# Substitutions in a nanobody directed at a DUF2493 protein

The target was a DUF2493 domain-containing protein from metagenomes, possibly one domain of a longer chain. The site was a mostly helical surface with an adjoining strand and loops.

Target sequence: MRMRVLICGSRNWKEEDVIPEYRIEEYIKTLPPNAVIVHGAAPGADTVADRVARERGHTVIEFKANWTLYGDAAGPIRNQEMLDIGKPDRVVAFHEDIVNSVGTKDMIARARKAMLPVEMFNG

Starting nanobody: EVQLVESGGGLVQPGGSLRLSCAASGFSIRNYYMAWFRQAPGKEREFVAESNVNGHTFYGASVVGRFTMSRDDSKNTVYLQMNSLRAEDTAVYYCAAREFESYSLPYMYWGQGTLVTVSS

A model of the two together, with the target as the first chain:
């Protein structure tokens, strides 16, 4: 019964930005110690989630987009692979402006199509 | 012996259509991501389309809305329907395969290619 959480979000969420990093850290601290973290290896929210989850001893599964191979399709392909292979129980997005995002909006749409719970956090 | 054999290439006028096929042997496409790539003279290979085993398809930005990829697992074959063809679609088209369980791994199998020429 290991919870599997896909974390996605803004590429603008960096380690130096205390407020967004703190919100990701606070969320991860609420998870069971054996929870699995799935993320897309993007700058920002994904990078923060990766560091925090590994520091806390969570299993982390990373899905890197292959921009060289796929070009503009790399993001959507990676996002779908996170669902198909990562098999998360839920998706959590940390983004200051989801409506105008590209990758995070795509991830949320795919999660909803797969009928997964989606939690969204601004700032 | 694993083989991917493309067919259906040829000469077509702008605005026309072609249907490419890729017949696989030596493995079942049921467990593979299948893809089309293309390479025009003097240019780098470009991603065209990918079909995964769960029914999802993805397209490169230059072909979305004009090309449709499909698969027939019972015939071990994938197809690329190319509509509204343009001169810039002229290229050798390659079929490729990679395992479903593997993310971020390169395509393991490639066909020899089939030439598509779009010209007046």
């Amino acid at each position: 019964m290991r919870m599997r959480v896909l974390i996605c979000g803004s590429r603008n969420w960096k380690e130096e930005d205390v407020i967004p990093e703190y919100r990701i850290e606070e969320y991860i601290k609420t998870l069971p110690p054996n929870a699995v973290i799935v993320h897309g290896a993007a700058p920002g929210a994904d990078t923060v989630a990766d560091r925090v989850a590994r520091e806390r001893g969570h299993t982390v599964i990373e899905f890197k987009a292959n921009w060289t191979l796929y070009g503009d399709a790399a993001g959507p392909i990676r996002n779908q692979e996170m669902l198909d292979i990562g098999k998360p129980d839920r998706v959590v997005a940390f983004h200051e402006d989801i409506v105008n995002s590209v990758g995070t909006k795509d991830m949320i749409a795919r999660a909803r199509k797969a009928m997964l719970p989606v939690e969204m956090f601004n700032g | 012996e694993v083989q991917l054999v493309e067919s259906g290439g040829g000469l077509v006028q702008p605005g026309g259509s072609l249907r490419l096929s890729c017949a696989a042997s030596g493995f079942s496409i049921r467990n593979y991501y299948m893809a089309w790539f293309r390479q025009a003279p003097g240019k780098e290979r470009e991603f065209v389309a990918e079909s995964n085993v769960n029914g999802h398809t993805f397209y490169g930005a230059s072909v979305v809305g004009r090309f449709t990829m499909s698969r027939d697992d019972s015939k071990n074959t994938v197809y690329l329907q190319m509509n509204s063809l343009r001169a810039e679609d002229t290229a050798v088209y390659y079929c490729a395969a990679r395992e479903f369980e593997s993310y971020s791994l390169p395509y393991m199998y490639w066909g020899q290619g089939t030439l598509v020429t779009v010209s007046s």

All structures and binding outcomes here are computational predictions, with no assay behind them. Numbering is sequential along each chain, not by an antibody scheme. Each mutant was made from and compared with the reference, the best design up to that point, and replaced it only if predicted to bind better.

## 1. Phe100Glu and Tyr103Ser

This mutant was predicted to be a hit comparable to the reference. In CDR3, Glu100 lost phenylalanine's marginal contacts. Tyr103 had hydrogen-bonded to the target's Glu62 backbone and lain against Phe63, Glu81 and Ile85. Ser103 instead met target Tyr70 and hydrogen-bonded to Glu81, perhaps compensating.

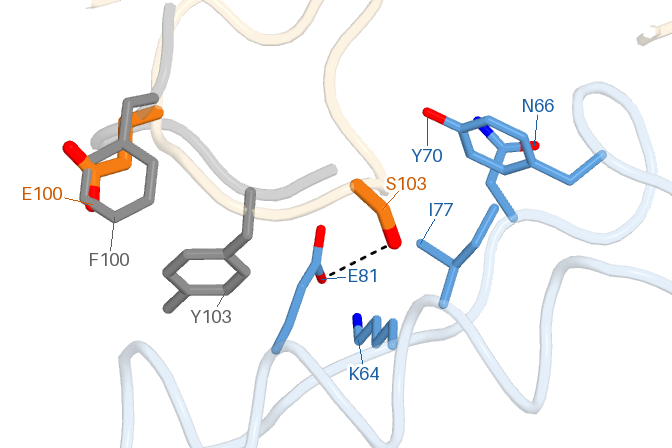
Phe100Glu and Tyr103Ser near target Tyr70 and Glu81, the old binder overlaid on the new pose, with old side chains gray, new ones orange and target residues blue. In every panel, a dashed line is a polar contact in that particular model; some don't hold up in repeat predictions, and the text doesn't count them.

## 2. Phe58Tyr and Arg98Lys

Predicted binding trailed that of the reference by far, and no reliable complex emerged. Phe58 in CDR2 had rested on target Pro76, Ile77 and Gln80. Arg98 in CDR3 had hydrogen-bonded to target Tyr70 and formed a salt bridge with Glu81, a double role that lysine may struggle to fill.

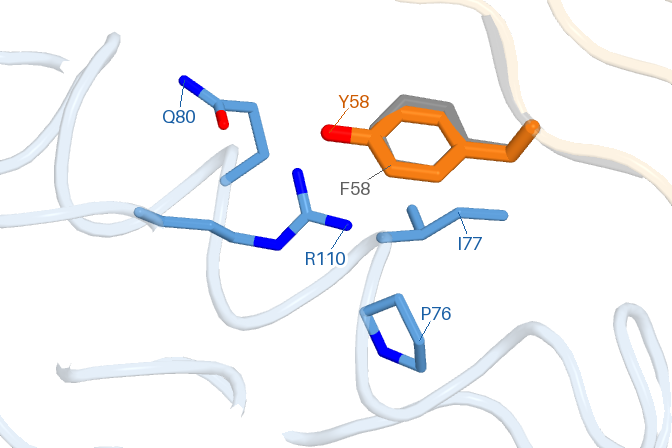
Phe58Tyr, overlaid on the earlier pose, beside target Pro76, Ile77 and Gln80.

## 3. His56Leu and Thr57Ile

Per the model, these CDR2 substitutions probably impaired recognition of the target. Leu56 still touched target Gln80 but lacked histidine's hydrogen bond to it, a possible cost with no evident compensation. Position 57 made no lasting contact in either form.

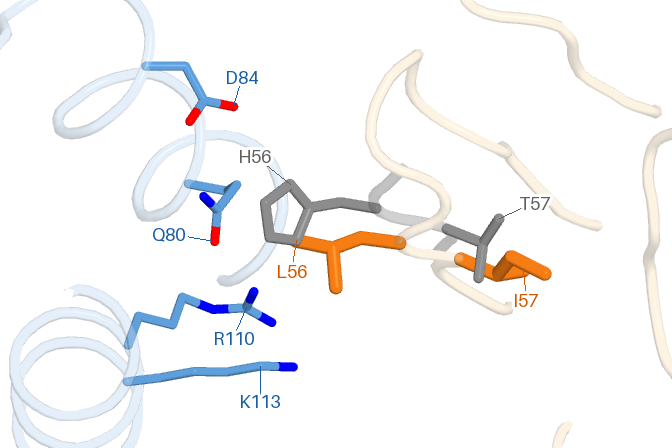
His56Leu and Thr57Ile near target Gln80 and Asp84.

## 4. Asn52Lys and Phe100Ile

The computed verdict was greatly reduced binding, without a dependable pose. Asn52 in CDR2 had hydrogen-bonded to target Asp84, which Phe100 only grazed. Lysine complements an acid in charge, but its length may not have suited this spot.

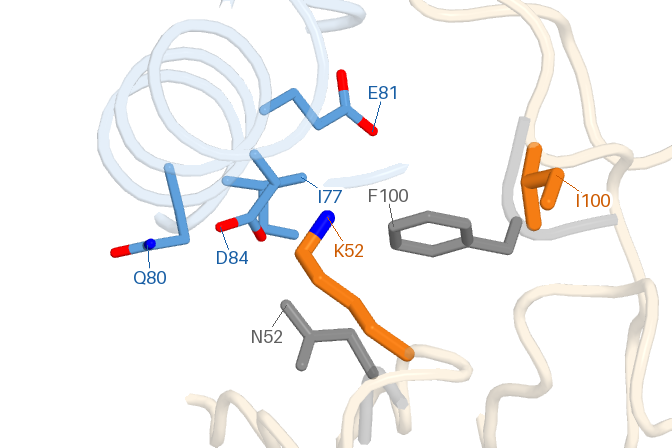
Asn52Lys and Phe100Ile near target Glu81 and Asp84.

## 5. Phe58Tyr and Tyr103Lys

This mutant was predicted to be a far weaker hit and could not be placed reliably. Both substitutions altered aromatic contacts, with target Pro76 and Ile77 at position 58 and Phe63 and Ile85 at position 103. Phe58Tyr had now featured in two large declines, though never alone.

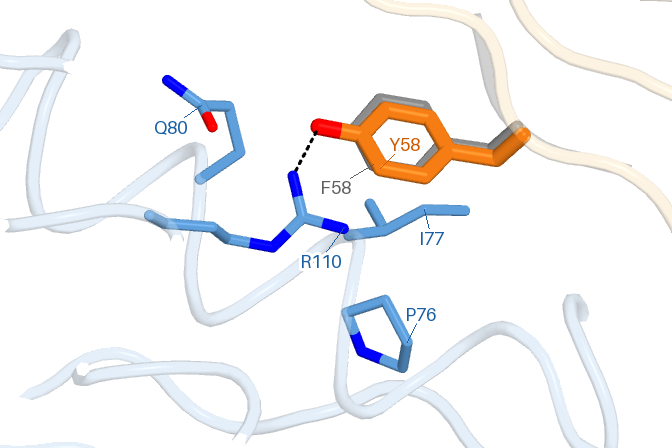
Phe58Tyr beside target Pro76, Ile77 and Gln80.

## 6. Asn54Asp and His56Ile

Predicted binding surpassed that of the reference, and this mutant replaced it. The CDR2 contacts did not explain why: Asp54 traded a hydrogen bond to target Asp84 for a nearby like charge, and Ile56 lost the bond to target Gln80. However, Tyr33 in CDR1 newly leaned on target Glu81 and hydrogen-bonded to Asp84, which may have outweighed those losses.

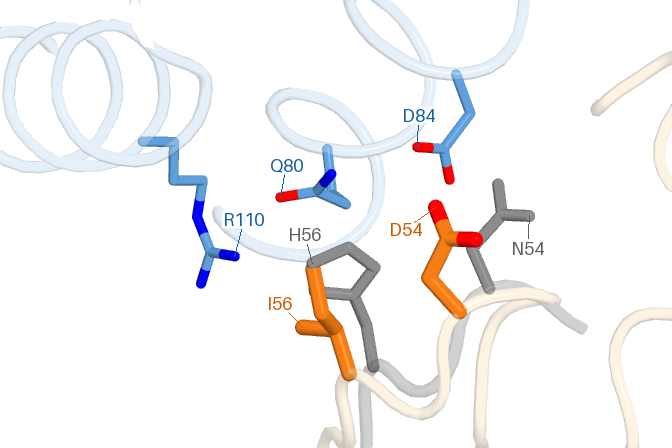
Asn54Asp and His56Ile near target Gln80, Asp84 and Arg110.

## 7. Tyr59Phe and Tyr107Glu

Per the model, this pair probably impaired recognition severely, leaving no credible pose. Tyr59 in CDR2 had only brushed target Ala73, whereas Tyr107 in CDR3 had hydrogen-bonded to target Tyr70. Replacing a ring with a carboxylate there seemed the likelier cause.

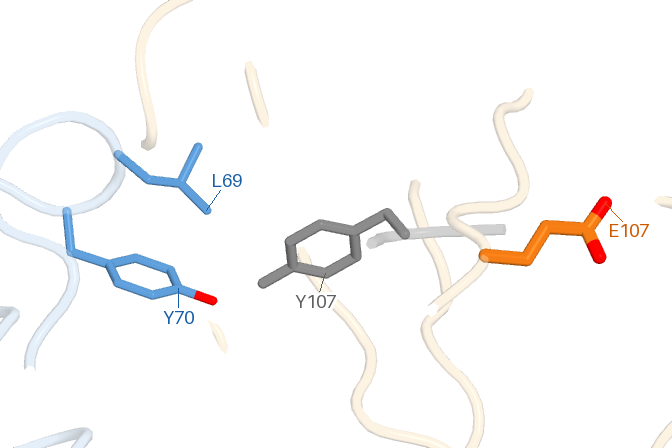
Tyr107Glu, overlaid on the earlier pose, beside target Leu69 and Tyr70.

## 8. Phe58Asp and Glu101Thr

The computed verdict was sharply reduced binding, with the complex unresolved. Phe58 had covered target Pro76, Ile77, Gln80 and Arg110, while Glu101 in CDR3 only skimmed target Ile85. A short, charged aspartate was probably ill suited to the nonpolar proline and isoleucine.

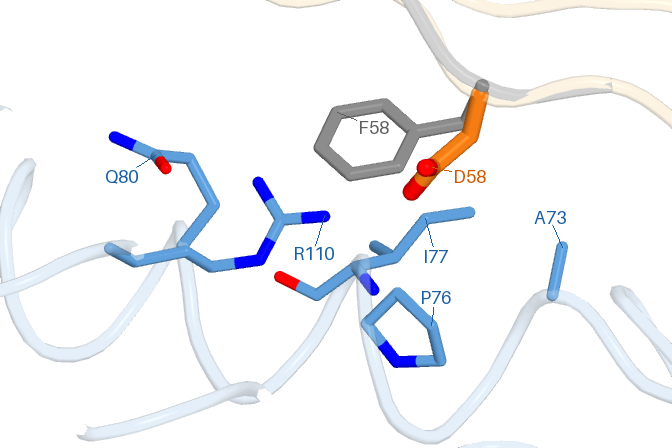
Phe58Asp, overlaid on the earlier pose, beside target Pro76, Ile77 and Arg110.

## 9. Ser102Gln and Tyr103Ser

This mutant was predicted to be a stronger hit and became the reference. Ser103 gave up tyrosine's contacts, but Gln102 took over the hydrogen bond to the target's Glu62 backbone and the contact with Phe63. Its longer side chain apparently reached a strand that Ser102 had not engaged.

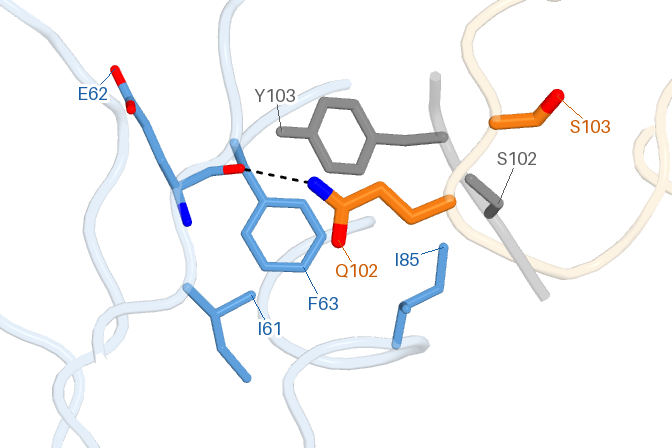
Ser102Gln and Tyr103Ser near target Glu62 and Phe63, the old binder overlaid on the new pose.

## 10. Tyr59Ser and Tyr107Phe

Predicted binding resembled that of the reference. Ser59 remained at the fringe, near target Ala73. Phe107 kept the contact with target Leu69 but lost those with Tyr70, including the hydrogen bond, suggesting that its hydroxyl was dispensable.

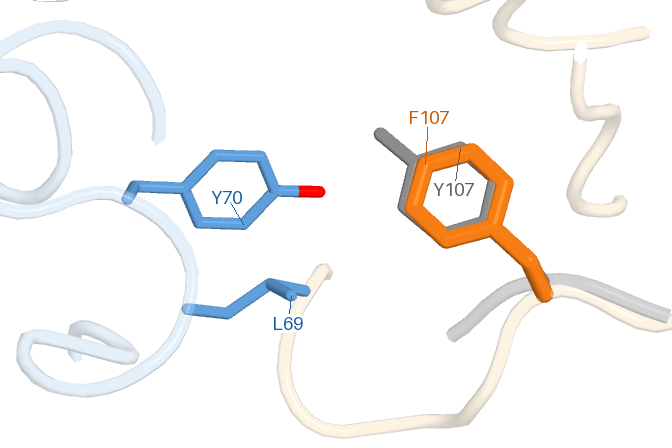
Tyr107Phe beside target Leu69 and Tyr70.

## 11. Tyr33Pro and Tyr59Gln

Per the model, these substitutions probably damaged recognition heavily. Gln59 stayed peripheral, but Pro33 lost tyrosine's contacts with target Glu81 and Asp84. The binder's Arg98 salt bridge and Gln102 hydrogen bond also vanished, suggesting that Tyr33 helped seat CDR3.

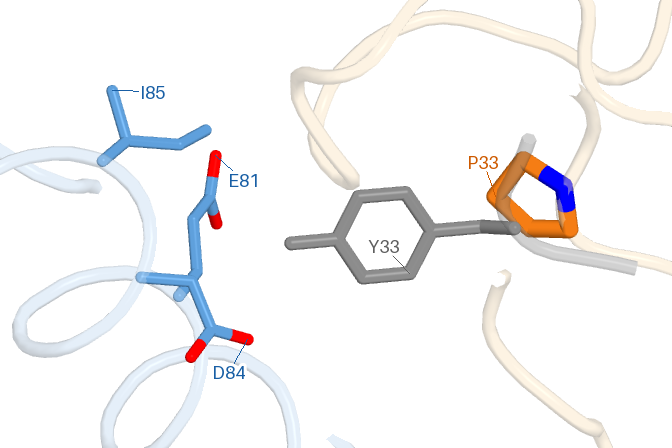
Tyr33Pro near target Glu81, Asp84 and Ile85.

## 12. Tyr59Trp and Tyr107Asn

The computed verdict was much poorer binding, with no trustworthy pose. Asparagine removed the ring that had lain against target Leu69 and Tyr70, so a ring at binder position 107 again appeared useful. Bulky tryptophan at the previously marginal position 59 could also have contributed.

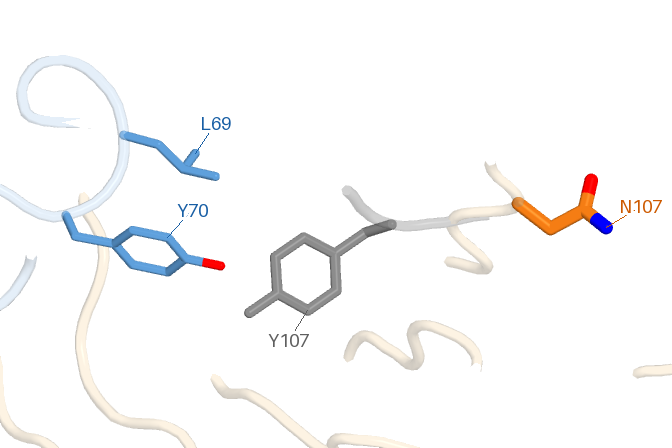
Tyr107Asn, overlaid on the earlier pose, beside target Leu69 and Tyr70.

## 13. Glu50Ile and Phe100Val

This mutant was predicted to be a stronger hit and was carried forward as the reference. Glu50 in CDR2 had hydrogen-bonded to target Tyr70 but sat near the like-charged Glu81. Ile50 nestled against target Tyr70 and Ile77, plausibly replacing repulsion with hydrophobic contact. Val100 still touched target Ile85, but no longer Asp84.

Binder Gln102 also reached target Ile61, and binder Ser104 gained a backbone hydrogen bond to target Asn66. Binder Tyr107 lost its contacts, so any remaining value of its ring may have been structural.

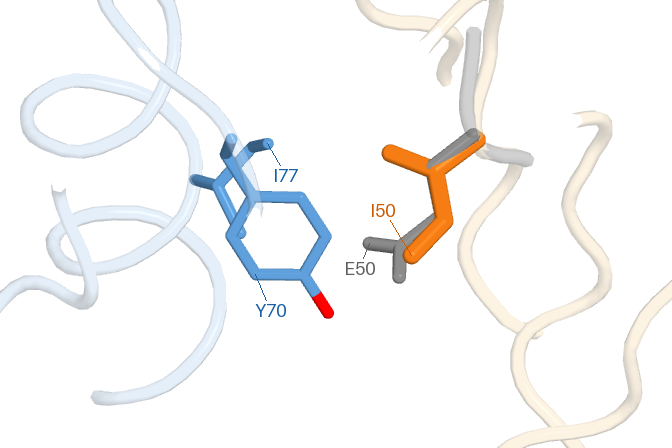
Glu50Ile beside target Tyr70 and Ile77.

## 14. Tyr33Phe and Val100Gly

Predicted binding fell far behind that of the reference. Phe33 lacked the hydroxyl that had bonded to target Asp84, and Gly100 had no side chain to meet target Ile85. Binder Gln102 also let go of the target strand. Either substitution could have loosened the interface.

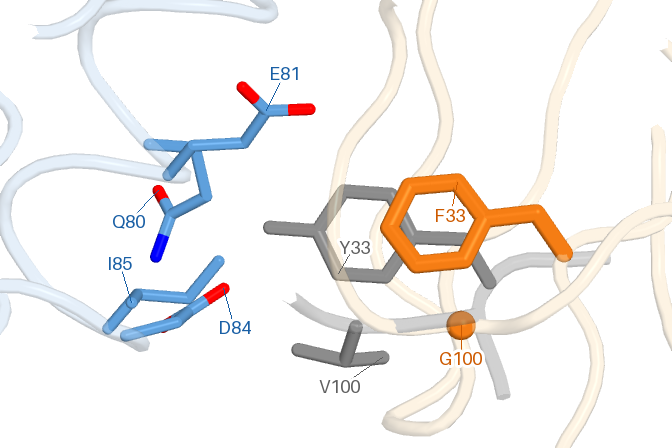
Tyr33Phe and Val100Gly near target Glu81, Asp84 and Ile85.

## 15. Tyr33Lys and Arg98Ile

Per the model, this pair probably weakened recognition greatly. Lys33 formed a salt bridge with target Glu81 but lost the bond to Asp84. Ile98 gave up arginine's salt bridge and only grazed target Tyr70. Relocating the positive charge apparently could not replace the original network.

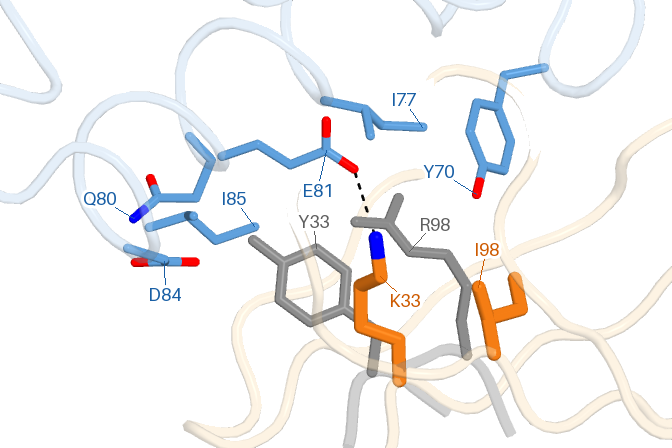
Tyr33Lys and Arg98Ile near target Tyr70, Glu81 and Asp84.

## 16. Phe58Gln and Pro106Thr

The computed verdict was essentially unchanged binding. Gln58 preserved the contacts with target Pro76 and Ile77 and hydrogen-bonded to Arg110, so a ring appeared unnecessary there. Thr106 in CDR3 lost only a faint contact with target Asn66.

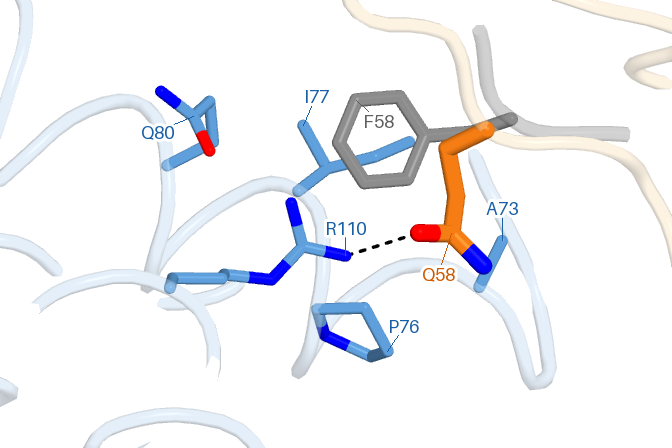
Phe58Gln beside target Pro76, Ile77 and Arg110.

## 17. Ile50Val and Tyr59Phe

This mutant was predicted to be a comparable hit. The smaller Val50 retained target Ile77 but no longer reached Tyr70, which hydrogen-bonded to binder Tyr107 in place of Arg98. Phe59 stayed marginal, and its tolerance here pointed toward Tyr107Glu as the problem in mutant 7.

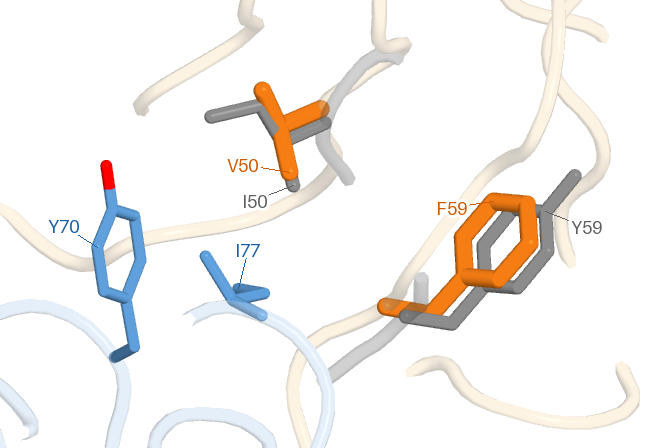
Ile50Val and Tyr59Phe near target Tyr70 and Ile77.

## 18. Asn52Leu and Ile56Tyr

Predicted binding trailed that of the reference by a wide margin. Leu52 touched target Gln80 but could not reproduce asparagine's hydrogen bond to Asp84. Tyr56 gained a bond to target Lys113, which isoleucine had only brushed, yet binder Phe47, Phe58 and Gln102 all lost contacts, suggesting a disturbed fit.

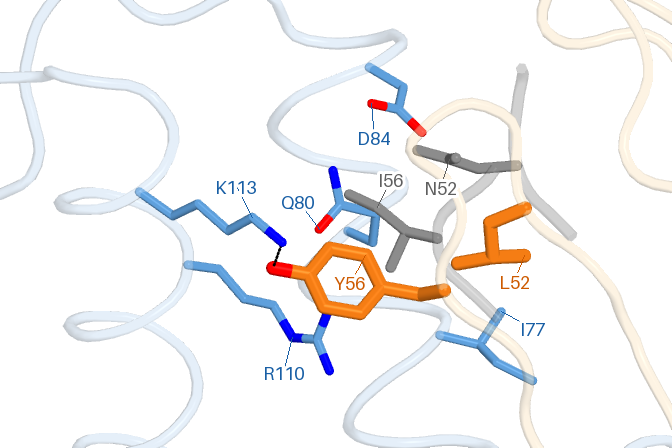
Asn52Leu and Ile56Tyr near target Gln80, Asp84 and Lys113.

## Final design and what the predictions favored

Mutant 13 was the best overall, with a confidently modelled interface and far better predicted binding than the start. It carried Glu50Ile, Asn54Asp, His56Ile, Phe100Val, Ser102Gln and Tyr103Ser.

Final sequence: EVQLVESGGGLVQPGGSLRLSCAASGFSIRNYYMAWFRQAPGKEREFVAISNVDGITFYGASVVGRFTMSRDDSKNTVYLQMNSLRAEDTAVYYCAAREVEQSSLPYMYWGQGTLVTVSS

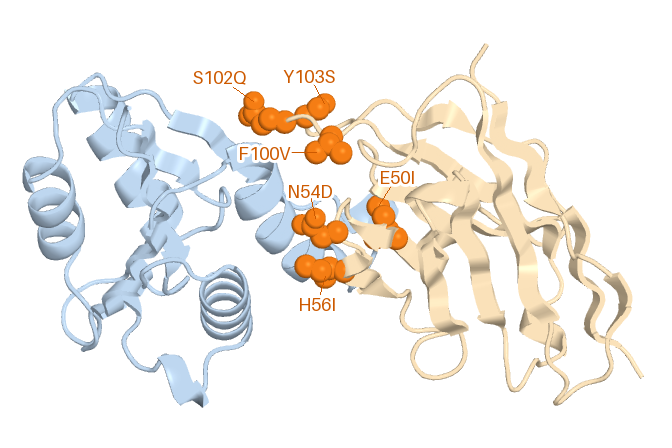
The final complex, with the target pale blue, the binder pale orange and side chains that differ from the start as orange spheres.

Because substitutions came in pairs, individual preferences remained inferences. The predictions favored nonpolar cover for target Leu69, Tyr70, Pro76 and Ile77, supplied by framework Phe37 and Phe47, isoleucine or valine at binder position 50, and phenylalanine or glutamine at 58. They favored hydrogen-bond donors for target Glu81 and Asp84, specifically binder Tyr33, Asn52 and the positively charged Arg98. In CDR3, they favored Gln102 reaching the target's Glu62 backbone alongside a small Ser103, and Val100 against target Ile85.

Binder position 59 tolerated serine or phenylalanine. The changes to avoid, on these predictions, were replacing Tyr33, Asn52 or Arg98, placing tyrosine or aspartate at 58, shrinking 100 to glycine, and exchanging the ring at 107 for a polar side chain.